User: What surface does this 91-residue minibinder cover on its target, Immunity protein 30 domain-containing protein?

Target sequence: MITFRKLIGDINKNQESDQQSPLEVWFESVLDVPIDSLAVEDLCRAIRQKVCIEQLMPRVLAVLTEDPLAGEYYDGELIASLSTLGNGDLKNSKDVFFEIKKIINKIDTSDLDSELKSDVLKISK

Starting binder: MTKEEVKKLIKEAKEKFGKVEYSEIKLEGITKKEVALKGFDYLLEMIDKVDSEEGIKMAIGEMLELLFYARNNDKNFERLLEFLDELKEVV

Here is the predicted structure of the unmutated complex.
């Protein structure tokens, strides 16, 4: 059972502030959640923050396999988050990301809004 | 990097990204330039409140979350987000 805590450890080692930022509160809330059980919104945020990308990709594949347009707040939120990843981020995830791309490449982009279409095209290539 | 070194880079980036042209797509009545400039000001404010490298990284992460939805169809906004990603890595 792999968690962010096991991978990166304690995030509060030097905090003396009595108020945490929203992102700090969020990260604490998911620190002990099994990565393979992350909810879609938490998965999207972790991707955007570039946290443990290699370990997130199998969960991404599982979610997209069930719903290629997965998202908590809007359809395609997961794809939008993935579109922020560069080649360096995916260096150790090429095989899993290839399977992710297969799913995304099957999406009919003709009816997607312009922002989601851009995200899909960015990932497809 | 020290807090002061990070703030200097952010202020230089604010000047740079305050002078570029953005797409005219408005976000709830606010321009992408206004979003970017407010984002830099918010980031500087957050950094002033923290005393650690981890706190600085979290502040940059907050700005990344705030600006994420404005990124598409604007190459200069994408370069702004890339700057933030790179800064977060070197802090």
């Amino acid at each position: 059972m792999i968690t962010f805590r096991k991978l990166i450890g304690d995030i509060n080692k030097n905090q003396e502030s009595d108020q945490q930022s929203p992102l700090e509160v969020w990260f604490e809330s998911v620190l002990d959640v099994p990565i393979d059980s992350l909810a879609v919104e938490d998965l999207c945020r972790a991707i955007r923050q570039k946290v443990c990308i290699e370990q997130l990709m199998p969960r991404v594949l599982a979610v997209l396999t069930e719903d290629p347009l997965a998202g908590e707040y809007y359809d395609g939120e997961l794809i939008a988050s993935l579109s922020t990843l560069g080649n360096g981020d995916l260096k150790n995830s090429k095989d899993v990301f290839f399977e992710i791309k297969k799913i995304i490449n099957k999406i009919d982009t003709s009816d997607l809004d312009s922002e989601l279409k851009s995200d899909v095209l960015k990932i497809s290539k | 990097m020290t807090k002061e070194e990070v703030k200097k880079l952010i202020k230089e980036a604010k000047e740079k990204f305050g002078k570029v042209e953005y797409s005219e797509i408005k976000l709830e009545g606010i321009t992408k330039k206004e979003v970017a400039l407010k984002g830099f000001d918010y980031l500087l404010e957050m950094i002033d409140k923290v005393d650690s490298e981890e706190g600085i990284k979290m502040a940059i992460g907050e700005m990344l979350e705030l600006l994420f939805y404005a990124r598409n169809n604007d190459k200069n906004f994408e370069r702004l987000l890339e700057f933030l990603d790179e800064l977060k890595e070197v802090v």

Expert: It covers target Ser21 to Glu24, a basic stretch from Arg45 to Lys50, a helical patch around Ala80, and the charged residues Glu115, Asp119 and Lys122. The binder's third helix makes most of the contact, helped by the following loop and fourth helix. All structures and binding changes here are computed predictions, with no measurement to confirm them.

User: What does L64I do?

Expert: It makes binding more likely, by the model, and this candidate becomes the current lead. In helix 3, leucine only grazes target Gln49, and isoleucine grazes Arg48 as well. Nearby, binder Asn72 trades packing for a backbone hydrogen bond to target Glu115, against which binder Asn73 now rests, while binder Glu78 loses its salt bridge to target Lys122. These mixed shifts do not clearly explain the gain.

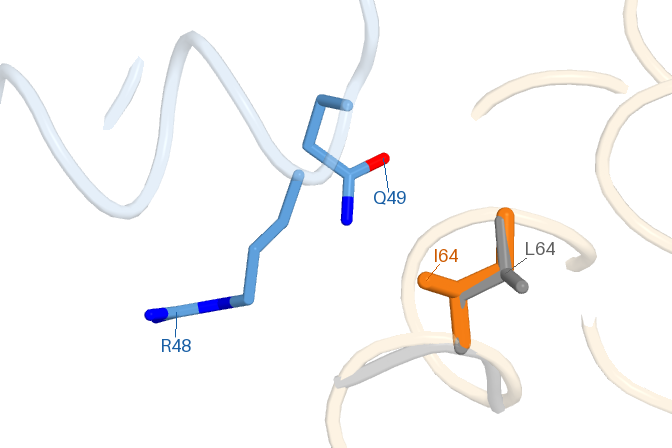
L64I, with the old side chain gray, the new one orange, and target Arg48 and Gln49 blue. Dashes in these pictures mark polar contacts in a single prediction; the description keeps to bonds found in a majority of the models.

User: How about E78Q+D85W+K88T?

Expert: This candidate is predicted to be less likely to bind than the current lead. In helix 4, Trp85 lies against target Lys50 and Thr84 and hydrogen-bonds to the Arg48 backbone, but gives up aspartate's salt bridge to Lys50. Binder Thr88 loses lysine's hydrogen bonds to target Gln49, and position 78 stays marginal. The added packing may not repay the lost polar contacts.

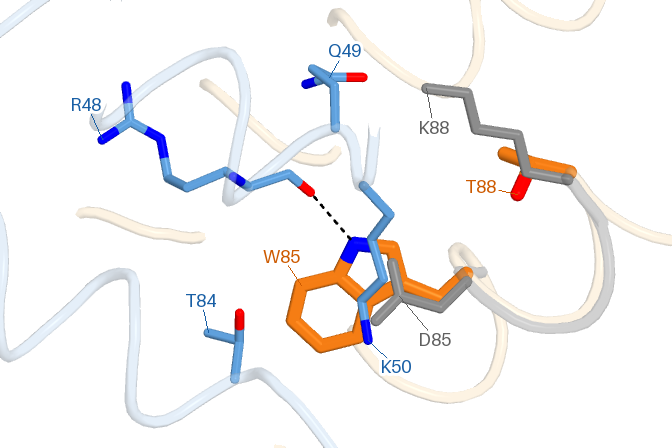
D85W and K88T with target Arg48, Gln49, Lys50 and Thr84.

User: And F68L+R71D?

Expert: Binding becomes far less likely, and the model cannot place the binder reliably. In the current lead, Phe68 covers target Arg48, Ala80, Ser81 and Thr84, while binder Arg71 pairs with target Glu115 and Asp119. Losing the ring or facing those acids with another acid could each be responsible.

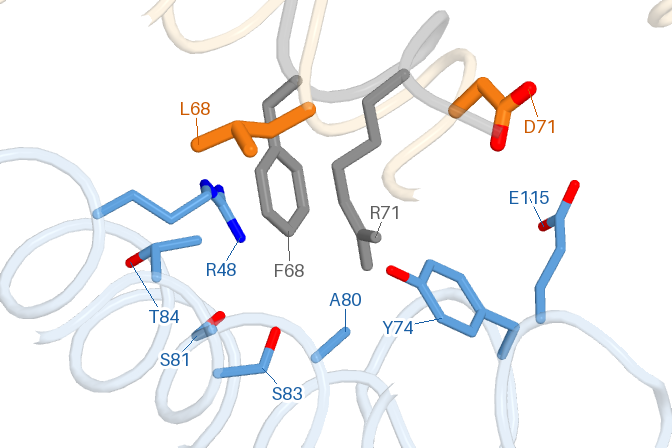
F68L and R71D with target residues including Arg48, Ala80, Thr84 and Glu115.

User: What happens with E65D?

Expert: The model finds it far less likely to bind and offers no dependable complex. Binder Glu65, in helix 3, forms salt bridges with target Arg45 and Arg48 and a hydrogen bond with Gln49. Aspartate keeps the charge but is one carbon shorter, which suggests that reach matters here.

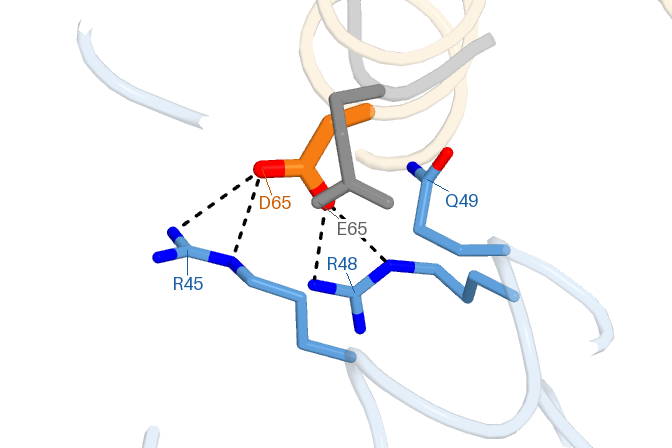
E65D with target Arg45, Arg48 and Gln49.

User: What about V50D+M58W+G61P?

Expert: This combination is far less likely to bind, by the model, and its placement is uncertain. In the current lead, Val50 brushes target Gln15, Met58 rests on target Leu23 and Glu24, and the Gly61 backbone hydrogen-bonds to target Gln49. Proline may distort helix 3 and tryptophan may crowd its neighbors, but the effects cannot be separated.

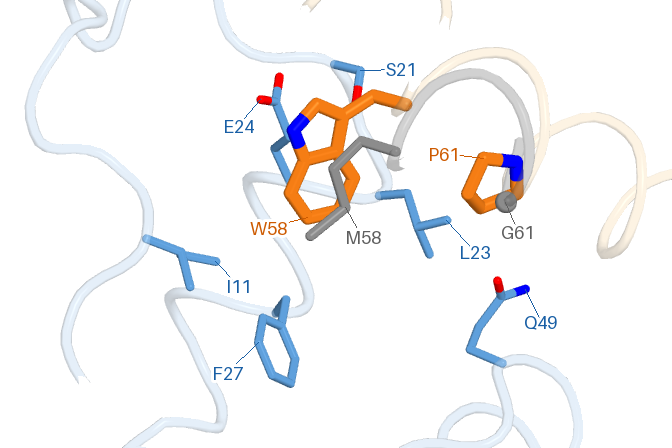
M58W and G61P with target residues including Leu23, Glu24 and Gln49.

User: How does F68D+Y69H+N73E fare?

Expert: It comes out far less likely to bind, with no trustworthy modelled arrangement. The mutations replace the binder's Phe68 ring, the Tyr69 that hydrogen-bonds to target Arg48, and the Asn73 that contacts target Ser114 and Glu115. Burying a charge where the ring sat is plausibly costly, as is adding an acid beside Glu115.

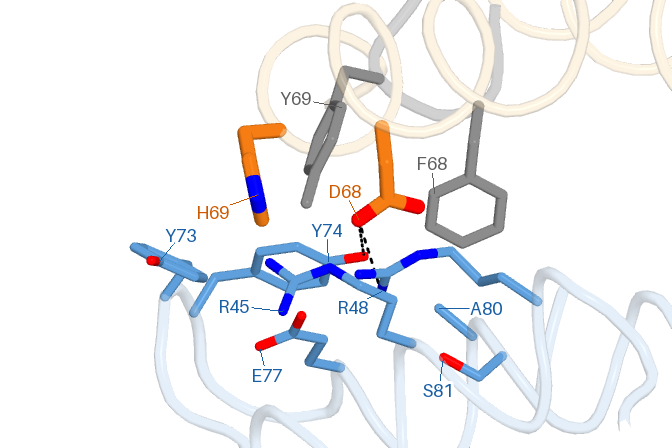
F68D and Y69H with target residues including Arg48, Tyr74, Ala80 and Ser81.

User: And N73M alone?

Expert: By the model, it is less likely to bind. Methionine in this binder loop still leans on target Glu115, as binder Asn72 now does too, but asparagine's hydrogen bond to the target's Ser114 backbone disappears. That bond seems worth more than nonpolar bulk at this polar edge.

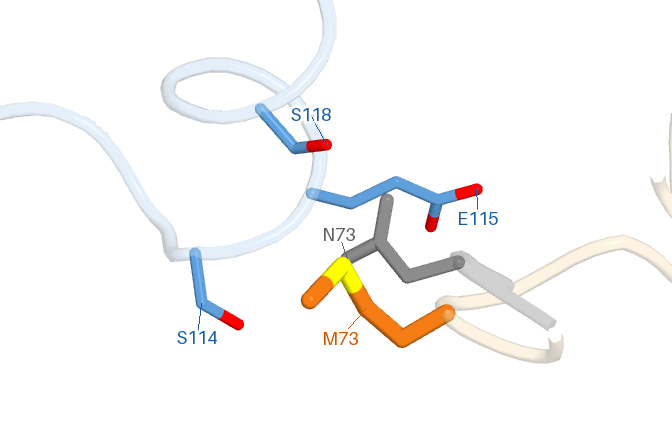
N73M with target Ser114, Glu115 and Ser118.

User: What comes of S52L+R71Y?

Expert: Binding is predicted to be far less likely, and no reliable structure of the pair emerges. Binder Ser52 has no steady target contact in the current lead, whereas Arg71 forms salt bridges to target Glu115 and Asp119. Losing that positive charge is the readier explanation, though the loop mutation may contribute.

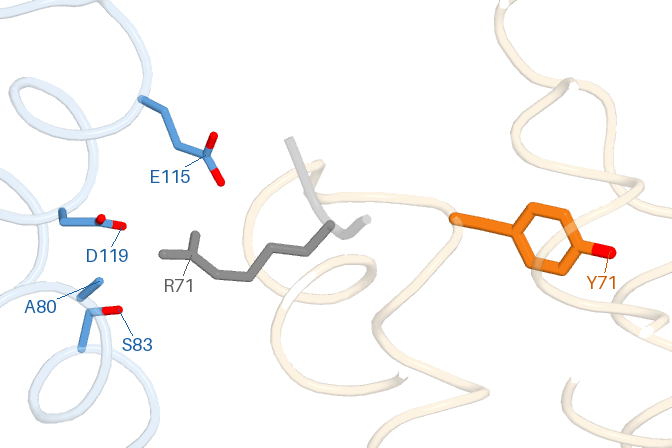
R71Y, laid onto the earlier design's pose, with target Ala80, Ser83, Glu115 and Asp119.

User: What does N72L change?

Expert: It leaves the design less likely to bind in the model. This loop position swaps a backbone hydrogen bond to target Glu115 for packing against it. Binder Tyr69 and Asn73 gain contacts with target Tyr74 and Ser114, but binder Glu62 and Phe68 lose target Ser21 and Ser81, respectively. The mutation may shift how helix 3 sits.

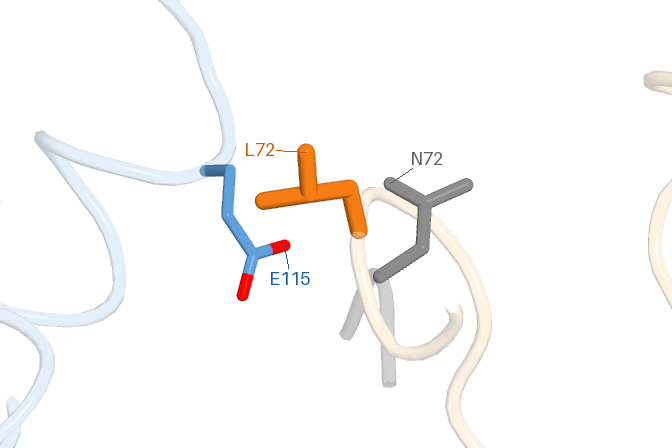
N72L with target Glu115.

User: How about G61Y+D85S+K88Y?

Expert: The model rates it far less likely to bind and cannot settle on a placement. It puts a large ring where binder Gly61 approaches target Gln49, removes the acid paired with target Lys50, and replaces the lysine bonded to Gln49. Crowding and lost polar contacts could both matter.

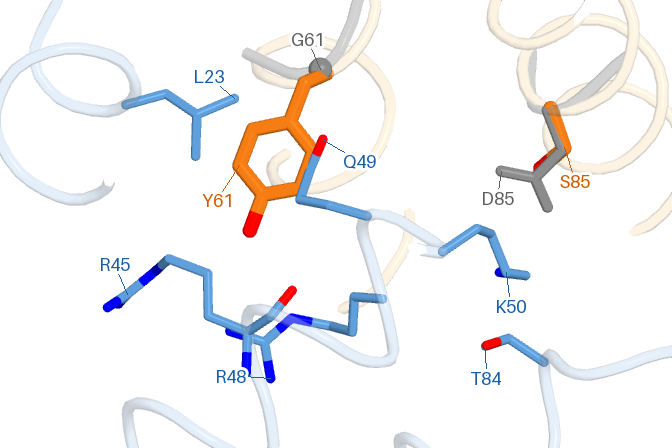
G61Y and D85S, laid onto the earlier design's pose, with target residues including Leu23, Gln49 and Lys50.

User: And A13F+Y42V+D85K?

Expert: This candidate is far less likely to bind, by the model, with its position unresolved. Lysine at binder position 85 would turn attraction to target Lys50 into repulsion. Binder Ala13 and Tyr42, in helices 1 and 2, make no lasting target contact, but changing them could disturb the fold.

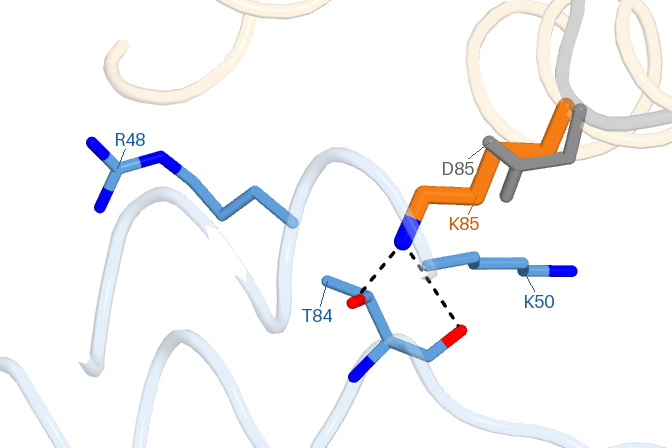
D85K with target Arg48, Lys50 and Thr84.

User: What about G61M by itself?

Expert: That alone makes binding far less likely in the model, leaving no credible complex. Having no side chain probably lets binder Gly61 bring its backbone close enough to bond with target Gln49. A lack of room would also fit the proline and tyrosine candidates, although they carry other mutations.

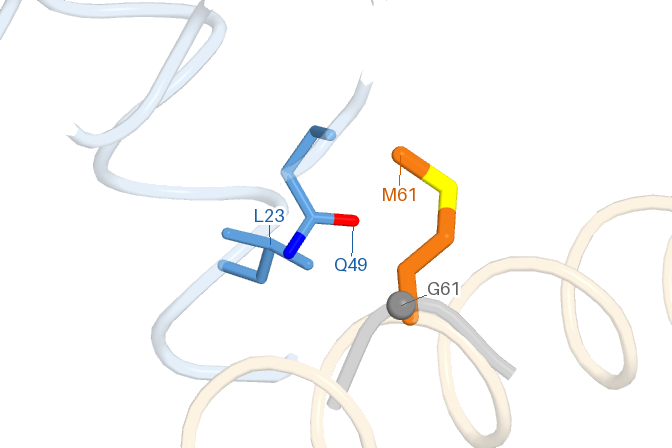
G61M with target Leu23 and Gln49.

User: How does F68W compare?

Expert: It is about as likely to bind, by the model, so the current lead keeps phenylalanine. Tryptophan covers the same target Arg48, Ala80, Ser81 and Thr84, while binder Tyr69 loses its hydrogen bond to Arg48. The patch appears to accept either aromatic without rewarding extra size.

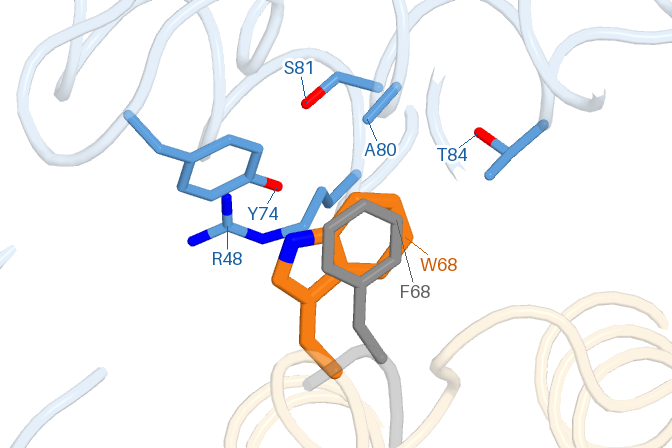
F68W with target Arg48, Tyr74, Ala80, Ser81 and Thr84.

User: What happens with E54F+L80I?

Expert: The model makes this candidate far more likely to bind, and both mutations join L64I in the current lead. Early in helix 3, Glu54 only skims target Ile11 and Asn12, whereas phenylalanine nestles against Ile11, Glu24 and Phe27. Binder Asp85 also gains packing with target Lys50. Position 80, in helix 4, has no steady target contact before or after. Covering a partly hydrophobic patch with a ring is the likeliest explanation, though neither mutation is tested alone.

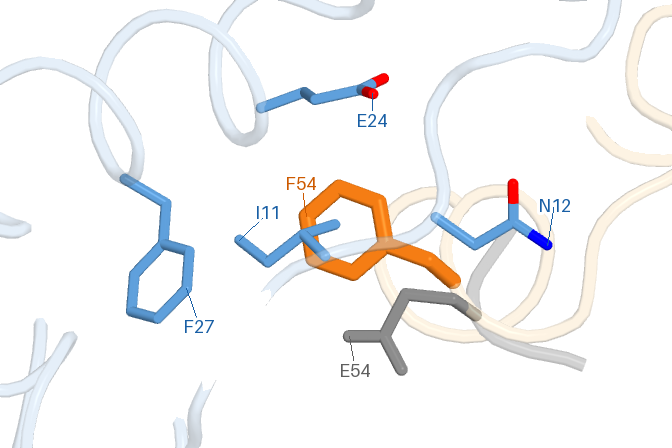
E54F with target Ile11, Asn12, Glu24 and Phe27.

User: And I25V+Y69E+F77I?

Expert: Binding is predicted to be more likely, so all three enter the current lead. Binder position 69 exchanges tyrosine's hydrogen bond to target Arg48 for glutamate's hydrogen bond and packing with target Tyr74. Binder Glu78 regains its salt bridge to target Lys122. Meanwhile, binder Arg71 lets go of target Glu115, and binder Asn72 returns from bonding with Glu115 to packing against it. Binder positions 25 and 77 stay off the interface but may alter internal packing, so the credit belongs to the set.

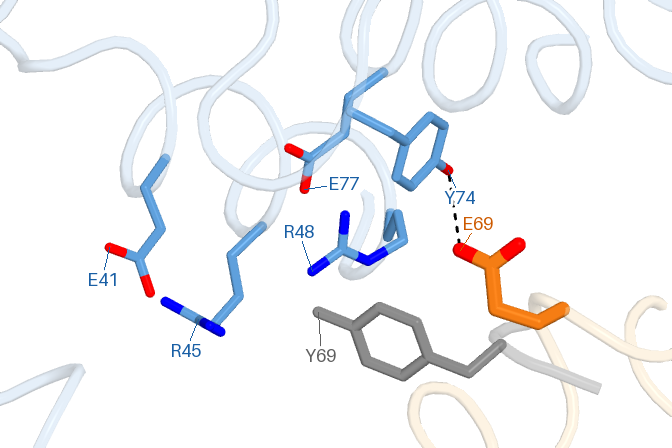
Y69E with target residues including Arg45, Arg48 and Tyr74.

User: What does L9I+I30L do?

Expert: The modelled likelihood of binding is essentially unchanged, and the current lead stays. These binder positions, in helix 1 and a loop, hold no steady target contact in either form, consistent with conservative swaps having little effect.

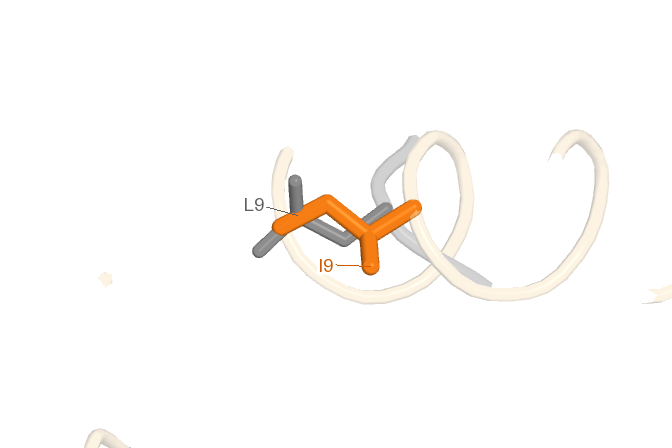
L9I, with no target residue close enough to be drawn.

User: How about S52T+E65Y?

Expert: It is far less likely to bind, by the model. In the current lead, Ser52 now touches target Gln15 and hydrogen-bonds to Asp18, while threonine merely brushes target Asn12. Binder Tyr65 only skims target Arg45, Arg48 and Gln49, forfeiting glutamate's salt bridges and hydrogen bond. Contacts with target Gln19, Ser21 and Ser81 are also lost, although binder Met58 reaches target Phe27. Given E65D, losing Glu65 probably matters, but position 52 may too.

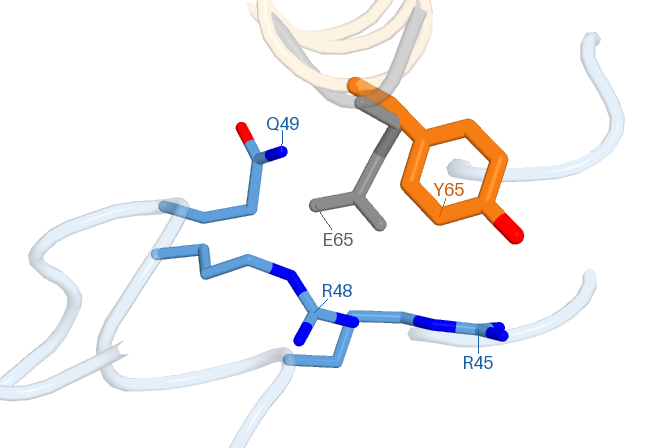
E65Y with target Arg45, Arg48 and Gln49.

User: Which design is best overall, and what does this target want?

Expert: The best carries I25V+E54F+L64I+Y69E+F77I+L80I and is far more likely to bind than the starting design, by the model, which places it with confidence.

Final binder: MTKEEVKKLIKEAKEKFGKVEYSEVKLEGITKKEVALKGFDYLLEMIDKVDSEFGIKMAIGEMIELLFEARNNDKNIERILEFLDELKEVV

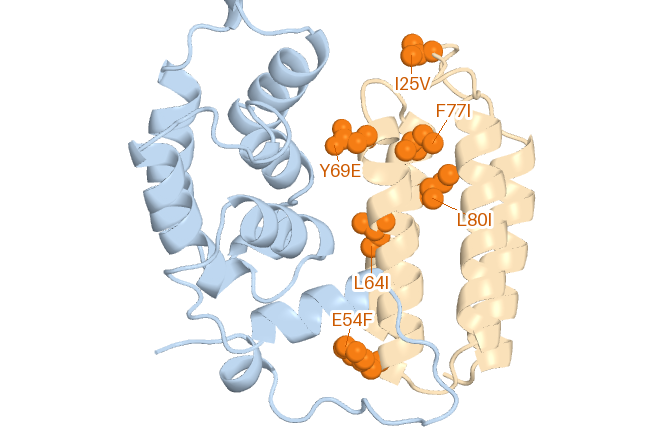
The whole final complex, with the target pale blue, the binder pale orange and side chains that differ from the start as orange spheres.

The predictions favor an interface carried by binder helix 3. Single mutations support glycine at 61 beside target Gln49, glutamate at 65 reaching target Arg45 and Arg48, and asparagines at 72 and 73 near target Glu115. Either phenylalanine or tryptophan at 68 suits the patch around target Ala80.

Combined mutations suggest, less certainly, phenylalanine at 54 against target Ile11 and Phe27, methionine at 58 on target Leu23, and glutamate at 69 by target Tyr74. They also point to arginine at 71 for target Asp119, aspartate at 85 for target Lys50, and lysine at 88 for target Gln49. In the modelled complex, binder Ser52 and Glu62 add hydrogen bonds to target Asp18 and Ser21.

The predictions disfavor bulk at 61, a shorter or uncharged side chain at 65, hydrophobic replacements at 72 or 73, and combinations that remove the ring at 68 or the complementary charges at 71 and 85.